A tyrosine on a surface loop, followed by a proline, a serine and another proline, was the landmark of this site. It belonged to our target, a type I restriction modification DNA specificity domain-containing protein from the Bacteroidota/Chlorobiota group, and our binder was a nanobody. Every structure and every change in binding described here came from computation, and none from experiment.

The target sequence: MKYLLKDIATIQTGLYPSPNWLGNDVAFLQARHFDENGVLTAALLPELPLNDQTEKHLLQEGDLLFAAKGSKNFVALYRKEFGPCVASSTFLVIKLANKEVEPAYLAWFMNFPTTQKLLKGNAIGTSLPSIPKNVLQELEIDVPTPSTQHTIVKIHTLQQKATAIQMQIIELRATQIHHLLLKASQK

The starting nanobody: QVQLQESGGGLVQAGGSLRLSCAASGSISSLDPMGWYRQAPGKEREFVATIGDEDQTNYADSVKGRFTISRDNAKNTVYLQMNSLKPEDTAVYYCAVEDDDYGGRLGGAPYWGQGTQVTVSS

Here is the predicted structure of the unmutated complex.
Amino acid sequence: MKYLLKDIATIQTGLYPSPNWLGNDVAFLQARHFDENGVLTAALLPELPLNDQTEKHLLQEGDLLFAAKGSKNFVALYRKEFGPCVASSTFLVIKLANKEVEPAYLAWFMNFPTTQKLLKGNAIGTSLPSIPKNVLQELEIDVPTPSTQHTIVKIHTLQQKATAIQMQIIELRATQIHHLLLKASQK
Amino acid sequence: QVQLQESGGGLVQAGGSLRLSCAASGSISSLDPMGWYRQAPGKEREFVATIGDEDQTNYADSVKGRFTISRDNAKNTVYLQMNSLKPEDTAVYYCAVEDDDYGGRLGGAPYWGQGTQVTVSS
């Protein structure tokens, strides 16, 4: 089944906070907090106050963050374990309204290389490209059965975990060889 | 690299109006937040007004209702309409634009203009 993103979700521009807001209530998610695959890699510290504006922009479980500006156009999935957060205005926040589409599936689909190529092909600007909101709204989403969505997400998650473990093994072996060579040099 | 050119400052009597302009060129997106800061003699630079994505605007309390920020995205130009000027508004006014990765918080804005003097006499 194919849908336009605008028909299954609402898209909200992230918050542009006042420069004079100071507080410890809400974390402010920026592109730098995520790797190129949309995985949170930085510690989050609350830095904004809870006020009328931050309250209206609070993220909820299942919200997706699309990085619209720059050369990296990843999609990140918000999870409650991040704590109270708002997304910066460099993100377009995708709030699913259709329960037949799982947030994790949509994140996978939008991060998939062919989807990424399509999105980047519609970026505006040459040195600081950005993807307009209407380009995202008109994106076609392939939505298979819930069972297929679950399977795709499960396989993707296992592959990411396997890759992370393989990278750890590579690093540990390099460290082991380094120590062996150093000891050999010290005879 | 971003280049910012301010214009429109000058001397005006209290109660008068001025319109500042800031044209941005170089490596800038029309979606980048822009804003105005000011620095009075002997004081720290303070936020005046900002305009971000989808025209999200913020104003310092001291200028709310008197100043209006706007922009022309096709020209990458931001404007500050200053009405009902007071002697306390006397300062050098700086245009600023934010880096994409900063996420629109101008407190540590990476690019500043040279400033334009606004002097309000009583």

Residues were numbered sequentially along each chain, without an antibody numbering scheme, making that tyrosine the target's Tyr16. Each candidate was built from, and compared with, the best design so far, the incumbent. All replacements were in the nanobody.

## Candidate 1

We began with Ile28 to Phe in CDR1 and Gln56 to Ala in CDR2, a pair predicted to be strongly deleterious. Ile28 had no stable target contact, but Gln56 had hydrogen-bonded to the backbone of the target's Gly14 and Tyr16, which alanine's side chain cannot do. That was a plausible cause, although the candidate could not be placed reliably.

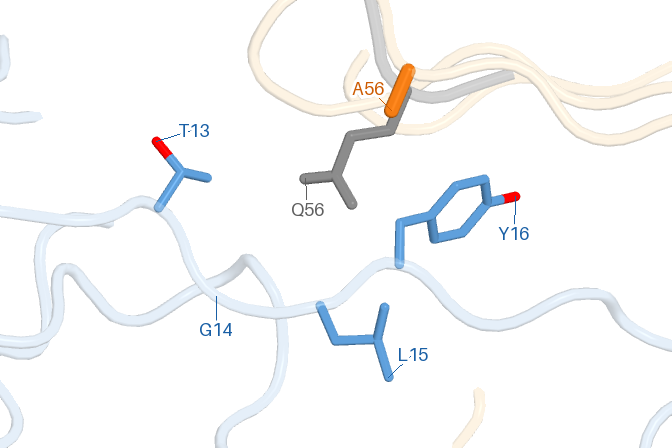
Gln56 to Ala overlaid on the earlier pose, with the old side chain gray, the new one orange, and target residues Thr13 to Tyr16 blue. In every panel, a dashed line is a polar contact in that particular model; the text counts only contacts that most of the models share.

## Candidate 2

Gln56 to Arg with Asn58 to Gln was also predicted to be highly deleterious. Both original CDR2 amides had hydrogen-bonded to the backbone at the target's Tyr16. Longer side chains may have overshot it, but no dependable pose emerged.

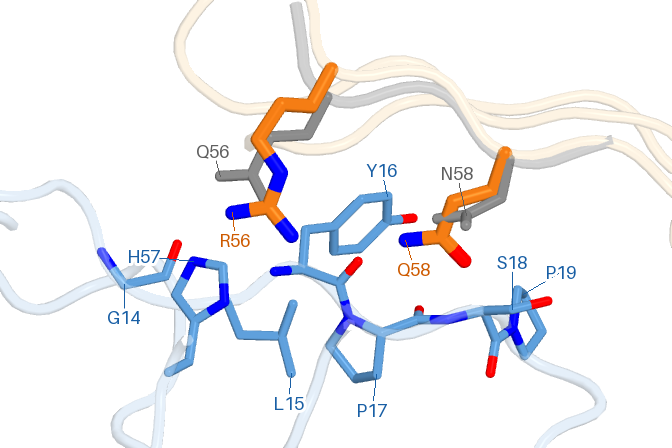
Gln56 to Arg and Asn58 to Gln overlaid on the earlier pose, beside target residues Gly14 to Pro19.

## Candidate 3

For Glu54 to Thr in CDR2 and Asp100 to Thr in CDR3, the prediction was deleterious. Asp100 had only grazed the target, whereas Glu54 had bonded to its Thr13 and paired with its Lys133. The new pose was uncertain, but threonine could not have kept that salt bridge.

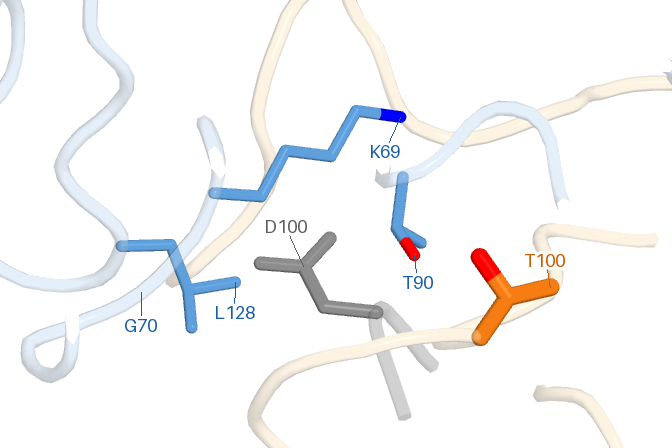
Asp100 to Thr overlaid on the earlier pose, near target Lys69, Thr90 and Leu128.

## Candidate 4

Asp53 to Thr in CDR2 and Leu106 to Phe in CDR3 were together predicted to be neutral. Thr53 packed against the target's Thr13, which aspartate had merely brushed, and Phe106 reached its Phe28, where leucine had no steady partner. The extra contact brought no clear gain, so the starting design stayed.

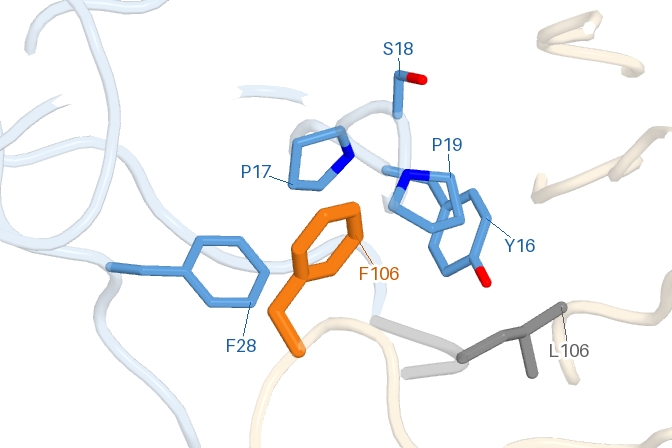
Leu106 to Phe near target Pro17 and Phe28, with the old binder overlaid on the new pose.

## Candidate 5

A single CDR1 replacement, Pro33 to Val, was predicted to be deleterious. Proline had rested against the target's Tyr16, and the valine version could not be positioned with confidence. Since valine is also nonpolar, the ring's shape or rigidity may have mattered.

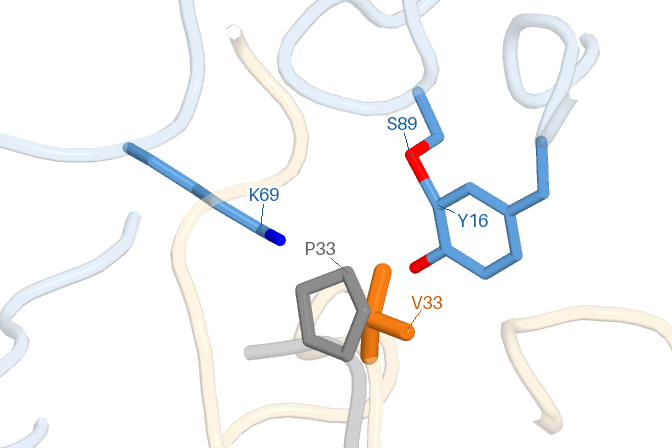
Pro33 to Val near target Tyr16, Lys69 and Ser89.

## Candidate 6

Next came Asp100 to Ala, predicted to be strongly beneficial. Aspartate had skimmed the target's Lys69, Thr90 and Leu128; alanine packed against Thr90 and hydrogen-bonded to Ser89 through its own backbone. Next door, the binder's Asp101 and Tyr102 gained the target's Ala31 and Arg32, respectively, though Ser29 lost its bond to target Ser130. A small, uncharged side chain probably let CDR3 settle closer. This became the incumbent.

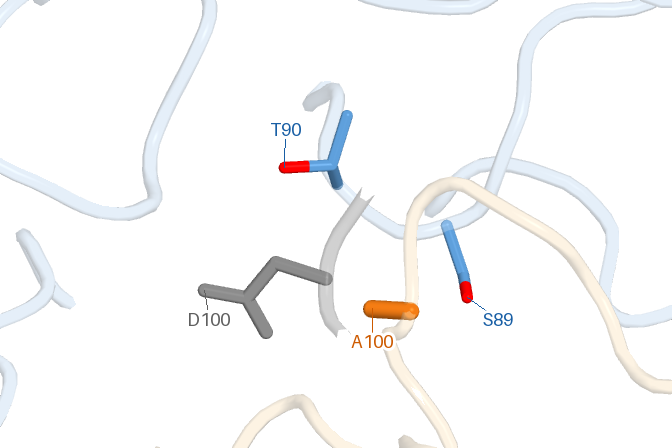
Asp100 to Ala beside target Ser89 and Thr90, with the old binder overlaid on the new pose.

## Candidate 7

Pro33 to Glu drew a strongly deleterious prediction. No trustworthy pose was found, but a flexible, charged side chain was presumably a poor substitute for a compact ring against the target's Tyr16.

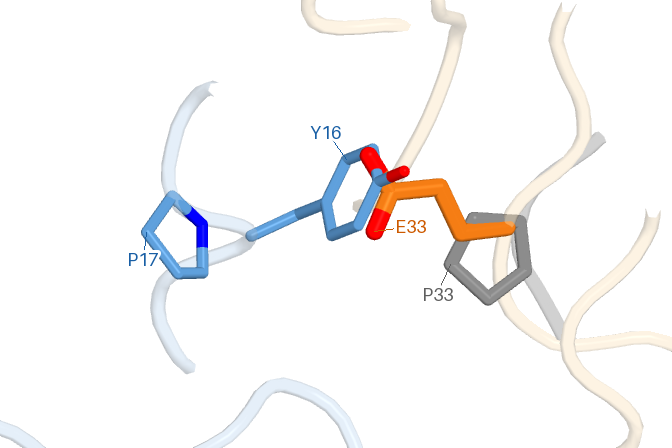
Pro33 to Glu overlaid on the earlier pose, beside target Tyr16 and Pro17.

## Candidate 8

Combining Gln56 to Thr with Leu106 to His was predicted to be very deleterious. Leu106 had no lasting contact to lose, while threonine was probably too short for glutamine's bonds to the target backbone at Gly14 and Tyr16. The candidate's placement was too uncertain to check this.

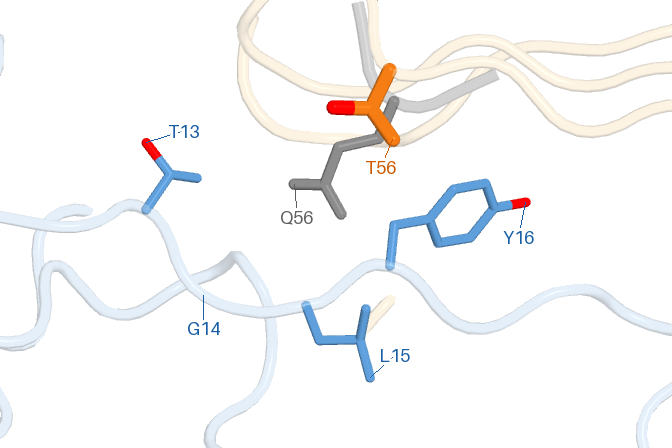
Gln56 to Thr overlaid on the earlier pose, beside target residues Thr13 to Tyr16.

## Candidate 9

Asn58 to His, together with Gly103 to Pro in CDR3, was predicted to be beneficial. In the incumbent, Asn58 had simply packed against the target's Ser18. Histidine, a flat ring with polar nitrogens, hydrogen-bonded to the backbone of Tyr16 and Ser18 and lay against both, plus Pro17 and Trp21. Pro103 turned glycine's glancing contact with target Tyr16, Pro17 and Phe28 into packing. Either could have driven the gain, and both were carried forward.

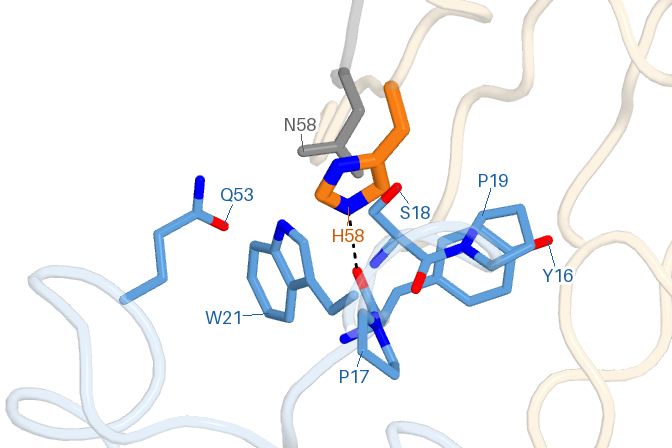
Asn58 to His beside target residues Tyr16 to Pro19 and Trp21.

## Candidate 10

The prediction for Pro33 to Met with Asp99 to Trp in CDR3 was strongly deleterious. Methionine still met the target's Tyr16, and tryptophan reached its Leu128, where aspartate had only brushed Tyr16. But the binder's Thr50 lost Tyr16, Leu31 lost Ser130, and Asp101 lost its bond to Gln30, suggesting that the added bulk had unsettled neighbouring contacts.

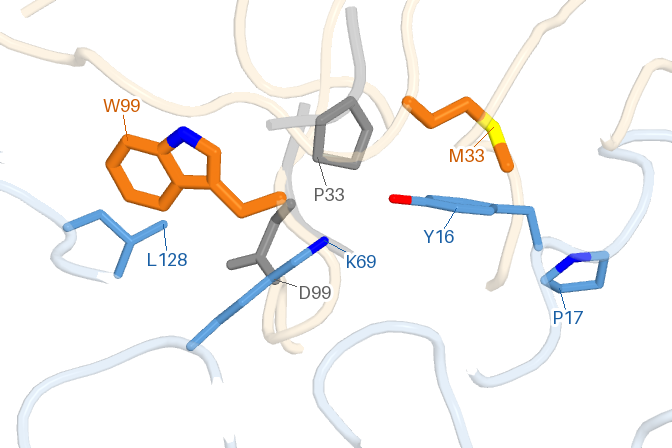
Pro33 to Met and Asp99 to Trp near target Tyr16, Lys69 and Leu128.

## Candidate 11

Thr50 to Val in CDR2 and Gly104 to Glu in CDR3 were jointly predicted to be highly deleterious. Valine packed against the target's Tyr16 as threonine had, and glutamate lost only glycine's faint contact with Tyr16 and Pro19. Those small differences did not explain so large a setback.

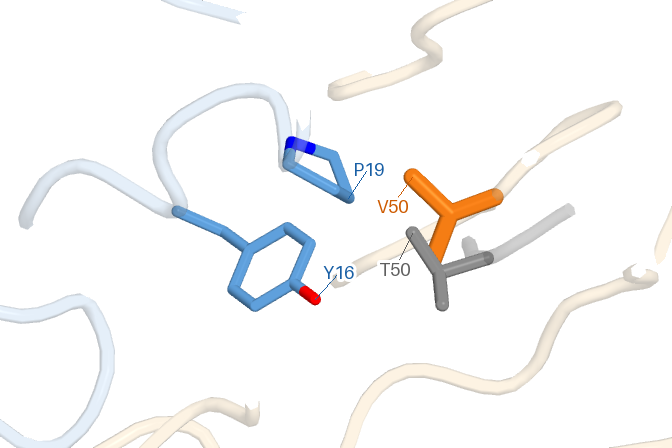
Thr50 to Val beside target Tyr16 and Pro19.

## Candidate 12

A beneficial effect was predicted for Leu31 to Met in CDR1 with Tyr102 to Ser in CDR3. Leucine had lain against the target's Ser130 and Pro132, its backbone bonded to Lys69; the more flexible methionine instead packed against Ala68, Lys69 and Thr90. Serine hydrogen-bonded to target Gln30, which tyrosine had scarcely reached. Their contributions could not be separated, and both entered the incumbent.

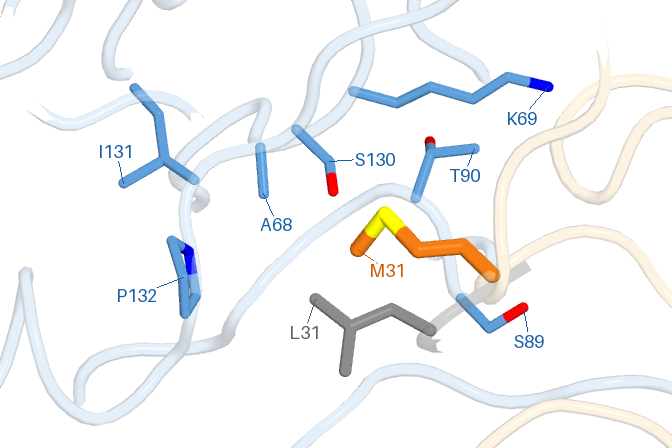
Leu31 to Met among target Ala68, Lys69, Thr90, Ser130 and Pro132.

## Candidate 13

In CDR2, Gly52 to Ser plus His58 to Tyr was predicted to be deleterious. Serine packed against the target's Tyr16, which glycine had just skirted, but the binder's Asp53 lost target Thr13. Tyrosine kept most of histidine's contacts, minus the Ser18 backbone bond and Pro19 packing. Either change might have spoiled the fit.

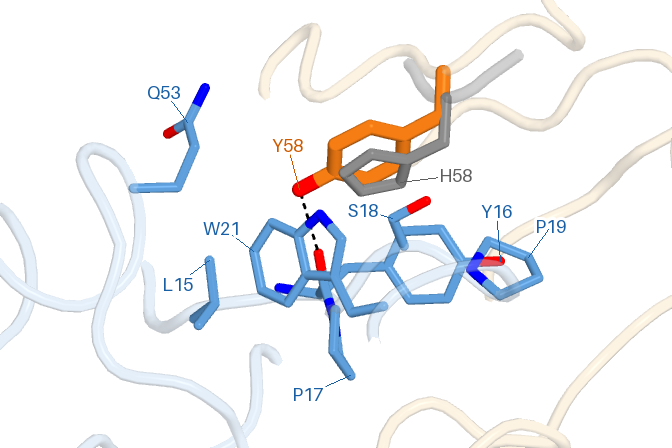
His58 to Tyr beside target residues Leu15 to Pro19 and Trp21.

## Candidate 14

Glu54 to His and His58 to Met were predicted to be strongly deleterious in combination. They removed the acid that paired with the target's Lys133 and the ring that bonded to its Tyr16 and Ser18 backbone. Either loss could have mattered, and the resulting pose was unreliable.

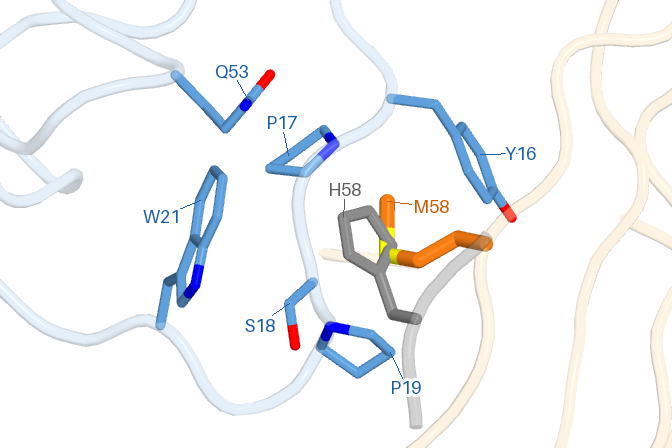
His58 to Met beside target residues Tyr16 to Pro19 and Trp21.

## Candidate 15

Thr50 to Met, paired with Glu98 to Lys in CDR3, received a deleterious prediction. Both original residues had hydrogen-bonded to the target's Tyr16 in the incumbent. Methionine kept only the packing, and lysine found no stable partner. A new salt bridge from the binder's Asp101 to target Lys69 apparently did not compensate.

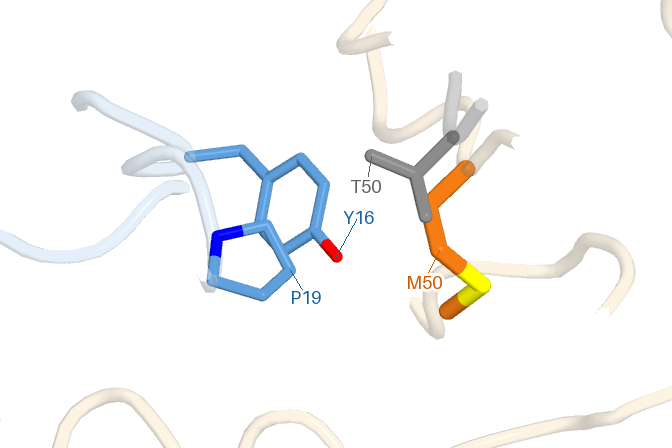
Thr50 to Met beside target Tyr16 and Pro19.

## Candidate 16

With Thr50 to Ser and Leu106 to Gln, the predicted effect was strongly deleterious. Serine preserved both the bond and the packing with the target's Tyr16. Leucine had by now settled against target Phe28 and Glu47, and polar glutamine gave up both. The binder's Asp32 also lost its salt bridge to Lys69, so the cause may have been distributed.

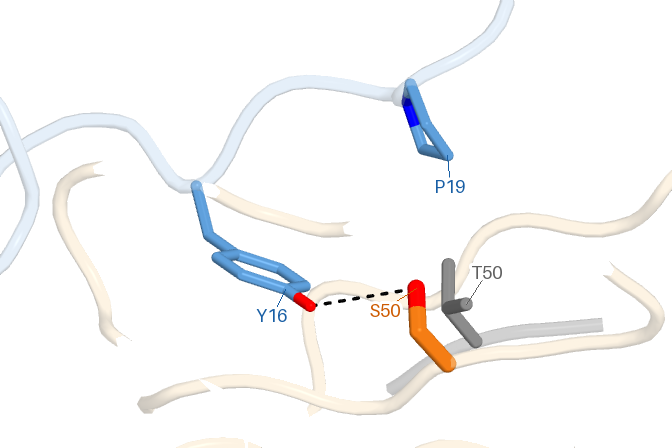
Thr50 to Ser beside target Tyr16 and Pro19.

## Candidate 17

Ser27 to Gly in CDR1 with Asp53 to Gln was predicted to be neutral. Position 27 remained at the fringe, while glutamine kept aspartate's packing on the target's Thr13 and added a bond to the Ser89 backbone. The pose shifted, with the binder's Met31 trading Ala68 and Lys69 for Ile131 and Pro132. Gains and losses seemed to cancel, and the incumbent stayed.

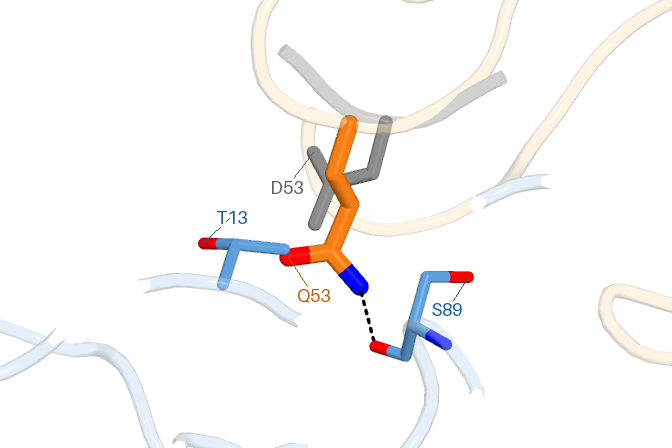
Asp53 to Gln near target Thr13 and Ser89.

## Candidate 18

On its own, Gly52 to Glu was predicted to be deleterious. Glutamate packed against the target's Tyr16, which glycine had hardly contacted, and bonded to Ser89, but the binder's Asp53 and Glu54 both came away from target Thr13. As with serine here, a side chain seemed to displace its neighbours.

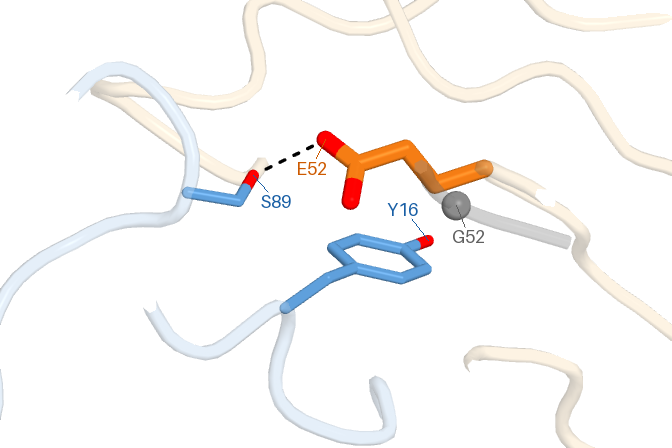
Gly52 to Glu near target Tyr16 and Ser89.

## What the predictions favored

Candidate 12 was the best overall, with a confidently modelled interface and much better predicted binding than the start. It carried Leu31 to Met, Asn58 to His, Asp100 to Ala, Tyr102 to Ser and Gly103 to Pro.

Its sequence: QVQLQESGGGLVQAGGSLRLSCAASGSISSMDPMGWYRQAPGKEREFVATIGDEDQTHYADSVKGRFTISRDNAKNTVYLQMNSLKPEDTAVYYCAVEDADSPGRLGGAPYWGQGTQVTVSS

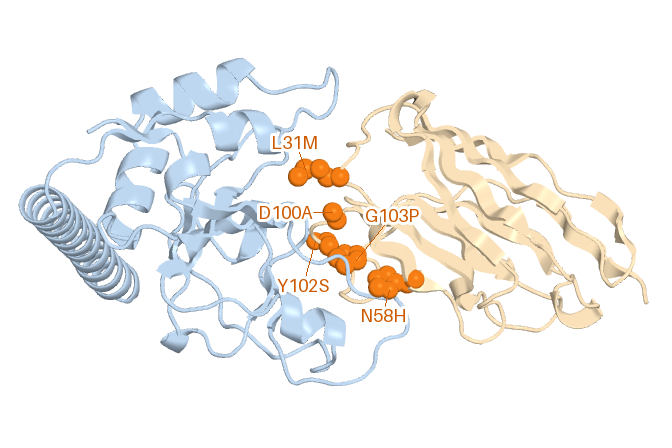
The final complex, with the target pale blue, the binder pale orange, and side chains that differ from the start as orange spheres.

The predictions favored a binder that surrounded the target's Tyr16 loop: Pro33 against the tyrosine, Thr50 and Glu98 hydrogen-bonding to it, Gln56 and His58 bonding to the loop's backbone, and framework Phe47 covering Pro19. Acids suited the target's lysines, with Glu54 facing Lys133, and Asp32 and Asp99 facing Lys69, where Met31 also packed. In CDR3, nonpolar Pro103 and Leu106 met target Phe28, polar Asp101 and Ser102 met Gln30, and Arg105 bonded to the backbone of Trp21 and Glu47.

Small residues were favored at binder positions 52 and 100, and Ala100 was the only gain isolated by a single replacement. The predictions argued against replacing Pro33 or adding a side chain at Gly52 and, less cleanly because those replacements came in pairs, against disturbing Thr50, Glu54, Gln56 or His58. Position 53 appeared tolerant, and new contacts offered no predicted advantage when they displaced established ones.